The starting design is an 88-residue helical minibinder that sits against a DUF952 domain-containing protein from Bacteroidota, mostly by laying its third and fourth helices across the target's loops.

Target sequence: MATIYHVTTRAEWEQAQQQGFYEAASLPVEGFIHASADERQVQGVLQRYFAGQSGLVKLTIDTSKLTHELKWELAPSVGEEFPHIYGPLNVEAVVSVEQLDS

Starting binder: QGIFARLTPAERRRLRRALRRAGRDPRAQHRAFLRFMRRIERRFGRRGRRALRYIQQEPPPSYQFQDFMLFMMRNLRELGILPPPDQQ

Structure prediction before any mutation:
Amino acid sequence: MATIYHVTTRAEWEQAQQQGFYEAASLPVEGFIHASADERQVQGVLQRYFAGQSGLVKLTIDTSKLTHELKWELAPSVGEEFPHIYGPLNVEAVVSVEQLDS
Amino acid sequence: QGIFARLTPAERRRLRRALRRAGRDPRAQHRAFLRFMRRIERRFGRRGRRALRYIQQEPPPSYQFQDFMLFMMRNLRELGILPPPDQQ
């Protein structure tokens, strides 16, 4: 099972569970959902985007269950490739949810 | 689908002109993009408010912001709102 990760708020994840799919705010703007390849990239995302925020969850995503294209794309200013999901994330692809309360 | 895929022809032309006027400076592009989103966000309701908040977000210094603008501009090109970069 190949997995990737996504950080969002508990409220956003709860809404996604009710409607059956998750849309990050990036999707209507950039065209994709940002994801992370491993725990190290997750920690970088937390520092860059979510510093000082509470009520966050980490979604573990089984890439074999995605219903939209997964692309691995270089973020030039970071110097690493990150997985990007080009469409809504179906909730069935999320195989684990961890609260990030520290 | 996404907000930019659902723009009217007039909205697409307005966004295109604003971004061409801003040139290649990421901060000028961002300001133009913000002005555009404020103009149209009410048409998209909650989704528009979320998009506006996302675009207003101040990232950590410098390099995250540049990547955000790069990917956004690419999305607009793929949607046909902006021409390929070598035709500006």

The binder's Phe4, Tyr54, Ile55, Phe68 and Met72 gather around the target's Val29. Elsewhere, binder Arg50 pairs with target Glu12, and binder Asp67 hydrogen-bonds to target Ser77. All structures and effects on binding here are computed, not measured. Each step changes the best design so far, called the reference.

## Step 1: Y54H

Q: I need a binder at least as good as the starting design. Does Y54H clear that bar?

A: No, it is predicted to fall far short. Tyr54, on the binder's third helix, rests against the target's Ala25, Ser26, Val29 and Glu30 and hydrogen-bonds to Glu30. With histidine, no reliable binding arrangement emerges. The smaller ring probably cannot both cover this patch and reach the glutamate.

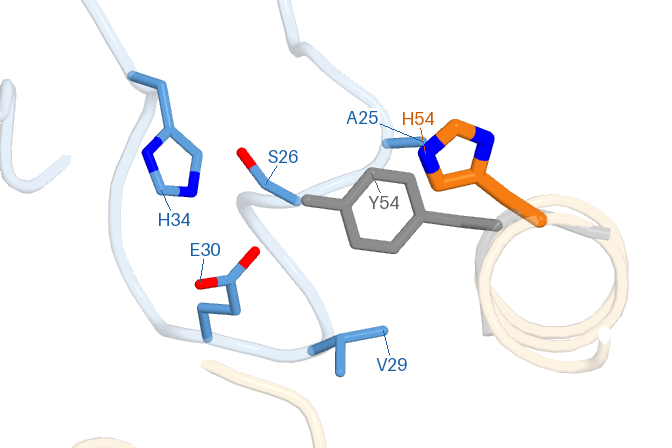
Y54H, with the old side chain in gray, the new one in orange, and target Ala25, Ser26, Val29, Glu30 and His34 in blue. The close-ups each come from a single predicted structure, whose polar contacts are dashed; a bond that most other predictions lack is treated as absent in the text.

## Step 2: F33N

Q: Weaker or stronger: the binder with F33N?

A: Much weaker, by prediction. Phe33, on the binder's second helix, only grazes target Val29, yet the asparagine variant cannot be placed with confidence. So slight a contact does not explain the loss. The ring may instead support the binder's own fold.

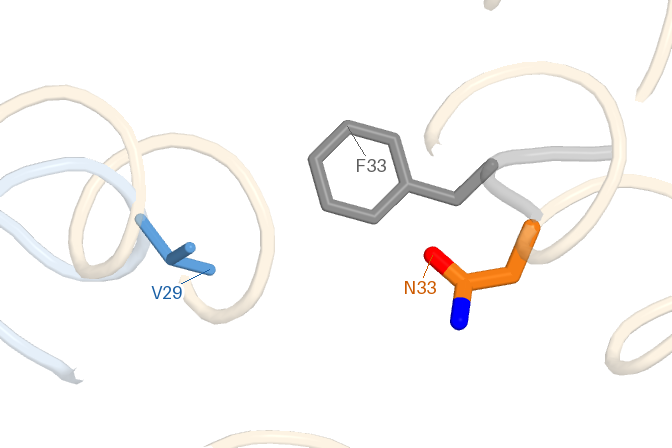
F33N laid onto the reference pose, with target Val29.

## Step 3: Y63P

Q: Is the Y63P version a better binder than the reference?

A: Yes, it is predicted to be better, and it becomes the reference. Tyr63, early in the binder's fourth helix, leans on target Ser77 and hydrogen-bonds to it through the backbone. Proline only brushes that serine, while binder Phe71 gains contact with target Glu30. Proline often suits the start of a helix, so it may help seat this one.

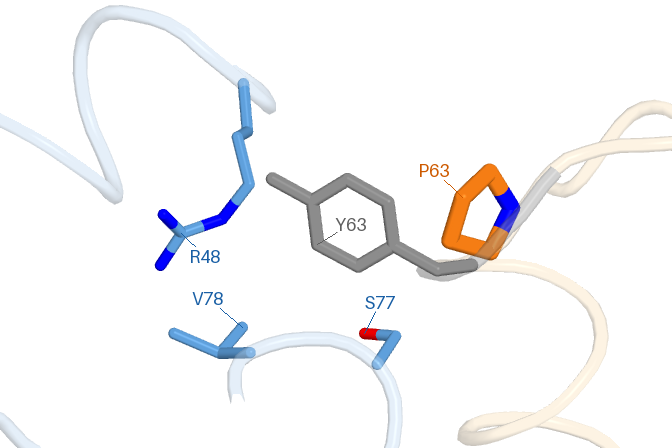
Y63P with target Arg48, Ser77 and Val78.

## Step 4: E78R

Q: True or false: E78R weakens binding to the target.

A: False: computed binding strengthens, and the change is kept. Neither glutamate nor arginine at this fourth-helix position makes a lasting target contact, so contacts do not explain the gain. A more positive binder may suit a site rich in glutamates.

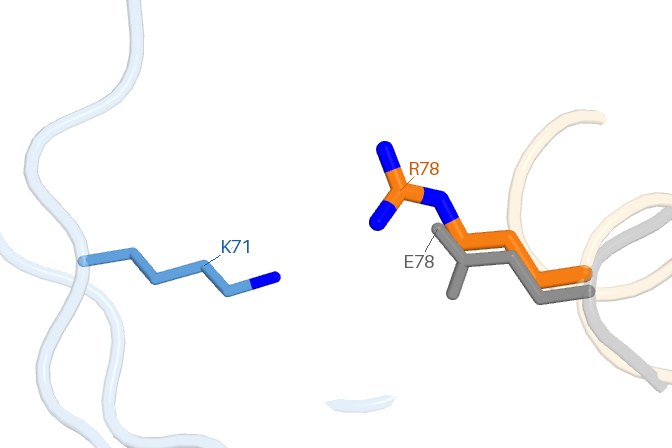
E78R with target Lys71.

## Step 5: F71R

Q: What does F71R do to the interaction with the target?

A: It loosens the modelled interaction. Phe71, on the binder's fourth helix, lies against target Glu30, Phe32 and His84. Arginine trades His84 for His34 and adds a salt bridge to Glu30, but binder Leu70 loses target Pro76, and binder Arg74 loses its hydrogen bond to target Tyr86. This partly aromatic patch seems to value a ring above a charge pair.

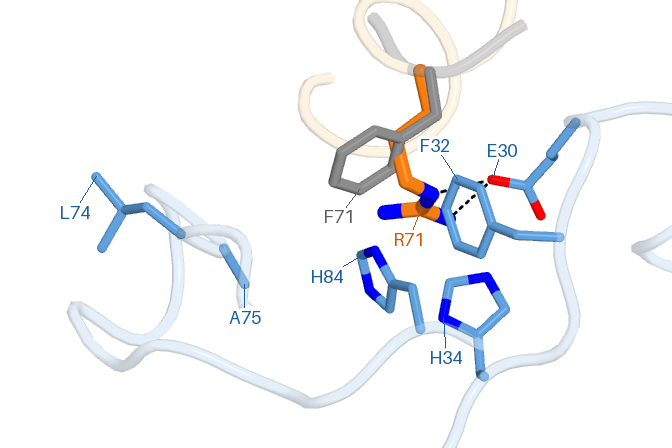
F71R with target Glu30, Phe32, His34 and His84.

## Step 6: R50L

Q: Is R50L an improvement over the reference?

A: No, it is a predicted setback. Arg50, on the binder's third helix, forms a salt bridge with target Glu12, hydrogen-bonds to the backbone of Glu23 and rests on Ala25. Leucine has no charge or side-chain hydrogen-bond donor and just skims Ala25, which likely accounts for the drop.

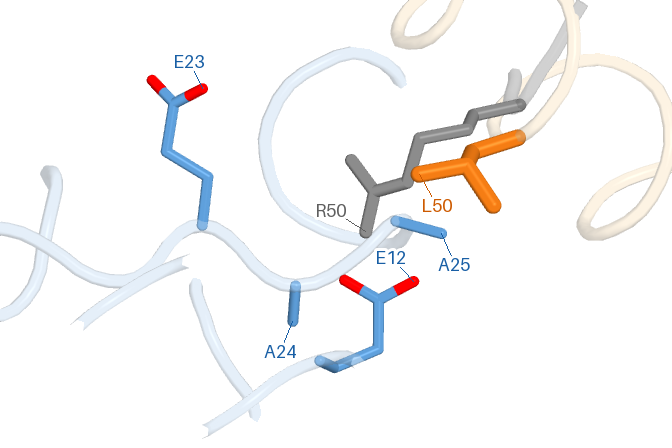
R50L with target Glu12, Glu23, Ala24 and Ala25.

## Step 7: I55K

Q: Does the I55K variant at least match the reference?

A: No, its predicted binding is far poorer. Ile55, on the binder's third helix, makes a hydrophobic contact with target Val29, and the lysine variant finds no convincing fit. Burying a charge against valine, which offers nothing to replace the surrounding water, is probably too costly.

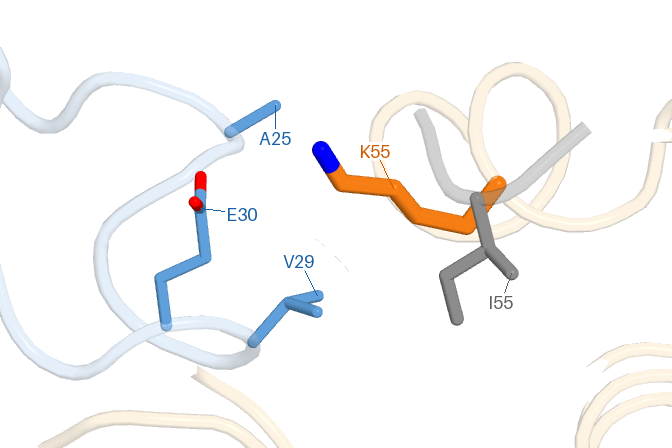
I55K laid onto the reference pose, with target Ala25, Val29 and Glu30.

## Step 8: Y54H

Q: With Y63P and E78R now in place, does Y54H make binding weaker or stronger?

A: Again, the prediction is much weaker. Binder Tyr54 still covers the same target loop and hydrogen-bonds to Glu30, and histidine again leaves the binder's placement uncertain. The gains elsewhere apparently cannot make up for losing tyrosine.

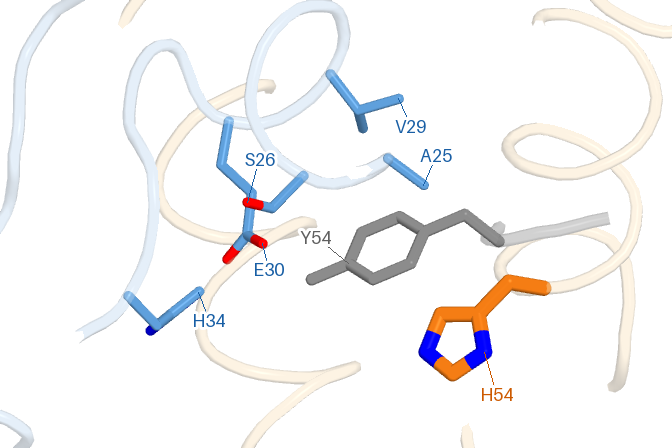
Y54H laid onto the reference pose, with target Ala25, Ser26, Val29, Glu30 and His34.

## Step 9: Y54V

Q: Would Y54V give a better binder than the reference?

A: No, a far poorer one is expected. Tyrosine's spread across target Ala25, Ser26, Val29 and Glu30 gives way to a complex with no dependable geometry. Valine is hydrophobic but short, and has no hydroxyl. Together with histidine, it suggests that this position needs both reach and a polar tip.

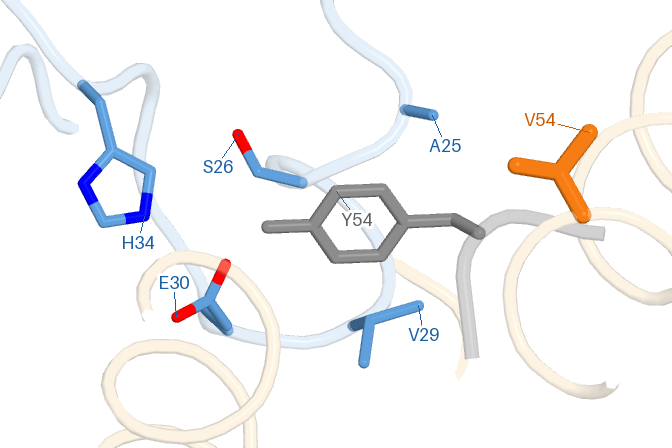
Y54V laid onto the reference pose, with target Ala25, Ser26, Val29, Glu30 and His34.

## Step 10: D67L

Q: True or false: D67L makes this a weaker binder.

A: True, and by a wide predicted margin. Asp67, on the binder's fourth helix, hydrogen-bonds to the backbone and side chain of target Ser77. Leucine is similarly branched, but its side chain cannot accept hydrogen bonds, a likely reason the variant has no well-defined place on the target.

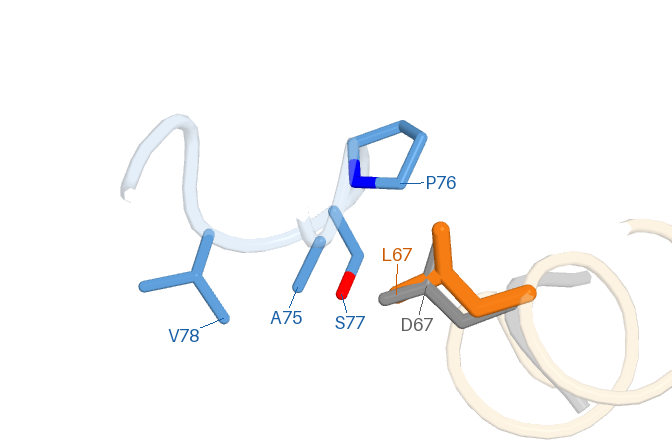
D67L laid onto the reference pose, with target Ala75, Pro76, Ser77 and Val78.

## Step 11: D67V

Q: How does D67V affect the interaction?

A: It greatly loosens the computed interaction. Valine also cannot reproduce aspartate's hydrogen bonds to target Ser77, and the bound arrangement is again in doubt. Since nonpolar side chains of different sizes fare alike, the missing carboxylate is a likelier cause than bulk.

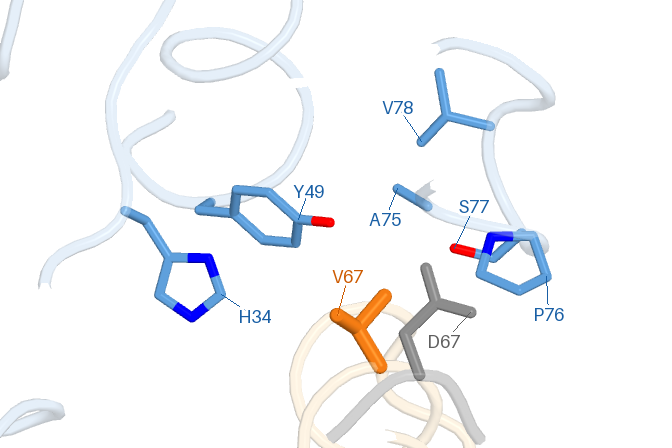
D67V with target His34, Tyr49, Ala75, Pro76, Ser77 and Val78.

## Step 12: M72K

Q: Does M72K improve on the reference?

A: No, predicted binding falls sharply. Met72, on the binder's fourth helix, nestles against target Val29, and with lysine no trustworthy complex is modelled. Both side chains are long and flexible, so charge is the probable trouble, as it is for I55K.

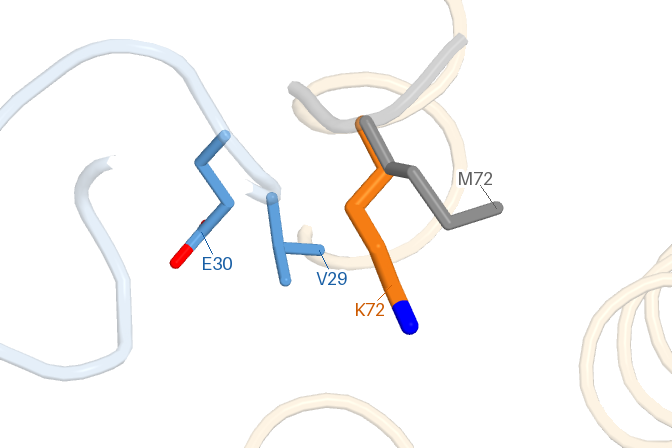
M72K laid onto the reference pose, with target Val29 and Glu30.

## Step 13: R46M

Q: Is the R46M variant at least as good as the reference?

A: Yes, it is a predicted match, though the reference stays unchanged. Arg46, on the binder's third helix, hydrogen-bonds to target Gln15 in the starting design but has no consistent partner in the current reference. Methionine finds none either, so there seems little to lose or gain.

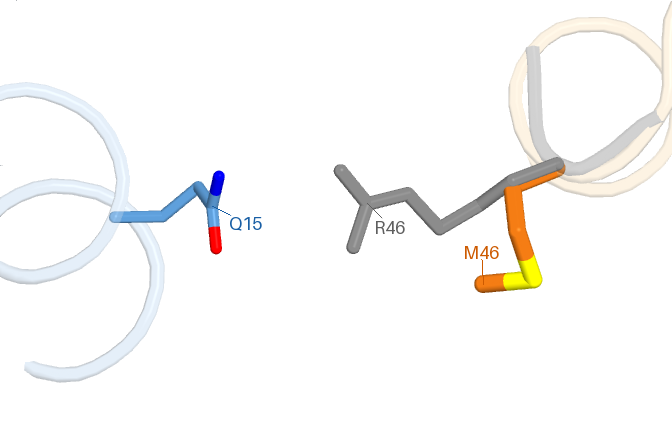
R46M with target Gln15.

## Step 14: R47V

Q: Weaker or stronger: the binder with R47V?

A: Neither, as modelled, and the change is not kept. Arg47, on the binder's third helix, forms a salt bridge with target Glu23, whereas valine sits against target Pro28. The new hydrophobic contact may roughly repay the lost charge pair.

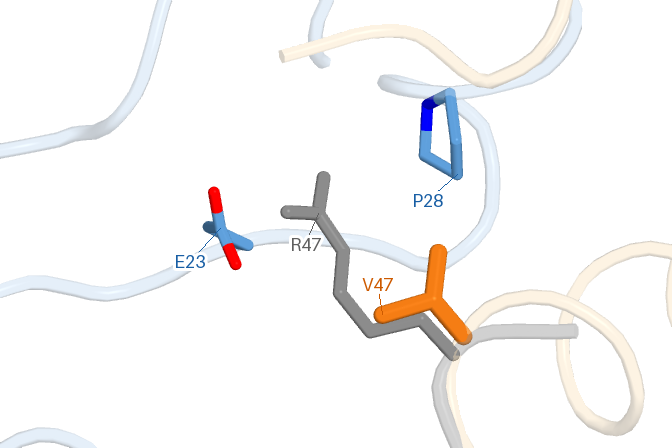
R47V with target Glu23 and Pro28.

## Step 15: R50F

Q: Does the R50F version bind better than the reference?

A: No, it is predicted to bind less well. Phenylalanine lies on target Ala24 and Ala25 but gives up arginine's links to Glu12 and the Glu23 backbone. It packs more fully than leucine does and still loses, which suggests that the polar links are what matter here.

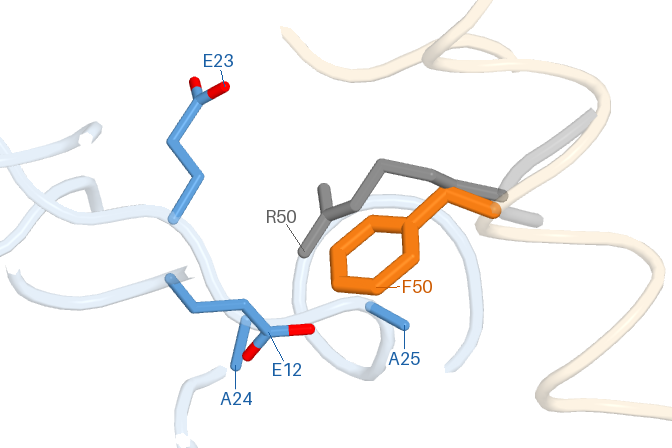
R50F with target Glu12, Glu23, Ala24 and Ala25.

## Step 16: E58I

Q: True or false: E58I weakens the binder's hold on the target.

A: False: the predicted hold is stronger, and this variant becomes the reference. Glu58, in a binder loop, only brushes target Tyr49, and isoleucine has no persistent target contact. Elsewhere, binder Ile3 gains a backbone-to-backbone hydrogen bond with target Pro28, binder Gln64 hydrogen-bonds to the backbone of target Arg48, and binder Phe71 reaches target Ala75. Binder Arg74 loses its bond to target Tyr86. The benefit looks indirect, perhaps from the loop letting the binder settle differently.

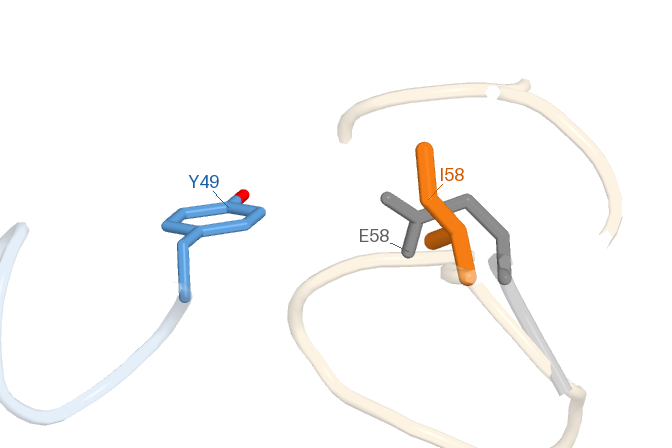
E58I with target Tyr49.

## What the target wants

The best design carries Y63P, E78R and E58I, and its predicted binding is far better than the start's, with a confidently modelled interface.

Final binder: QGIFARLTPAERRRLRRALRRAGRDPRAQHRAFLRFMRRIERRFGRRGRRALRYIQQIPPPSPQFQDFMLFMMRNLRRLGILPPPDQQ

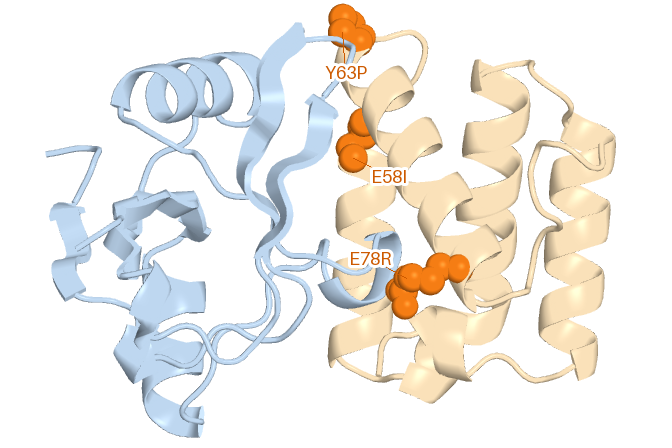
The final complex, with the target in pale blue, the binder in pale orange and side chains that differ from the start as orange spheres.

The predictions favor a hydrophobic surround for target Val29, including binder Ile55 and Met72, where lysine is very costly. Binder Phe4 and Phe68 also touch that valine but go untested. The predictions also favor tyrosine at binder position 54 to cover the loop and bond to target Glu30, aspartate at 67 to hold target Ser77, arginine at 50 to reach target Glu12 and Glu23, and phenylalanine at 71 against target Phe32 and His84. They argue against smaller side chains at 54, nonpolar ones at 50 or 67, and arginine at 71.

Binder positions 46 and 47 tolerate the nonpolar replacements tried. The predicted gains come from proline at 63, arginine at 78 and isoleucine at 58, which have little or no direct contact with the target. The favored approach is therefore to preserve the central contacts and tune the positions around them.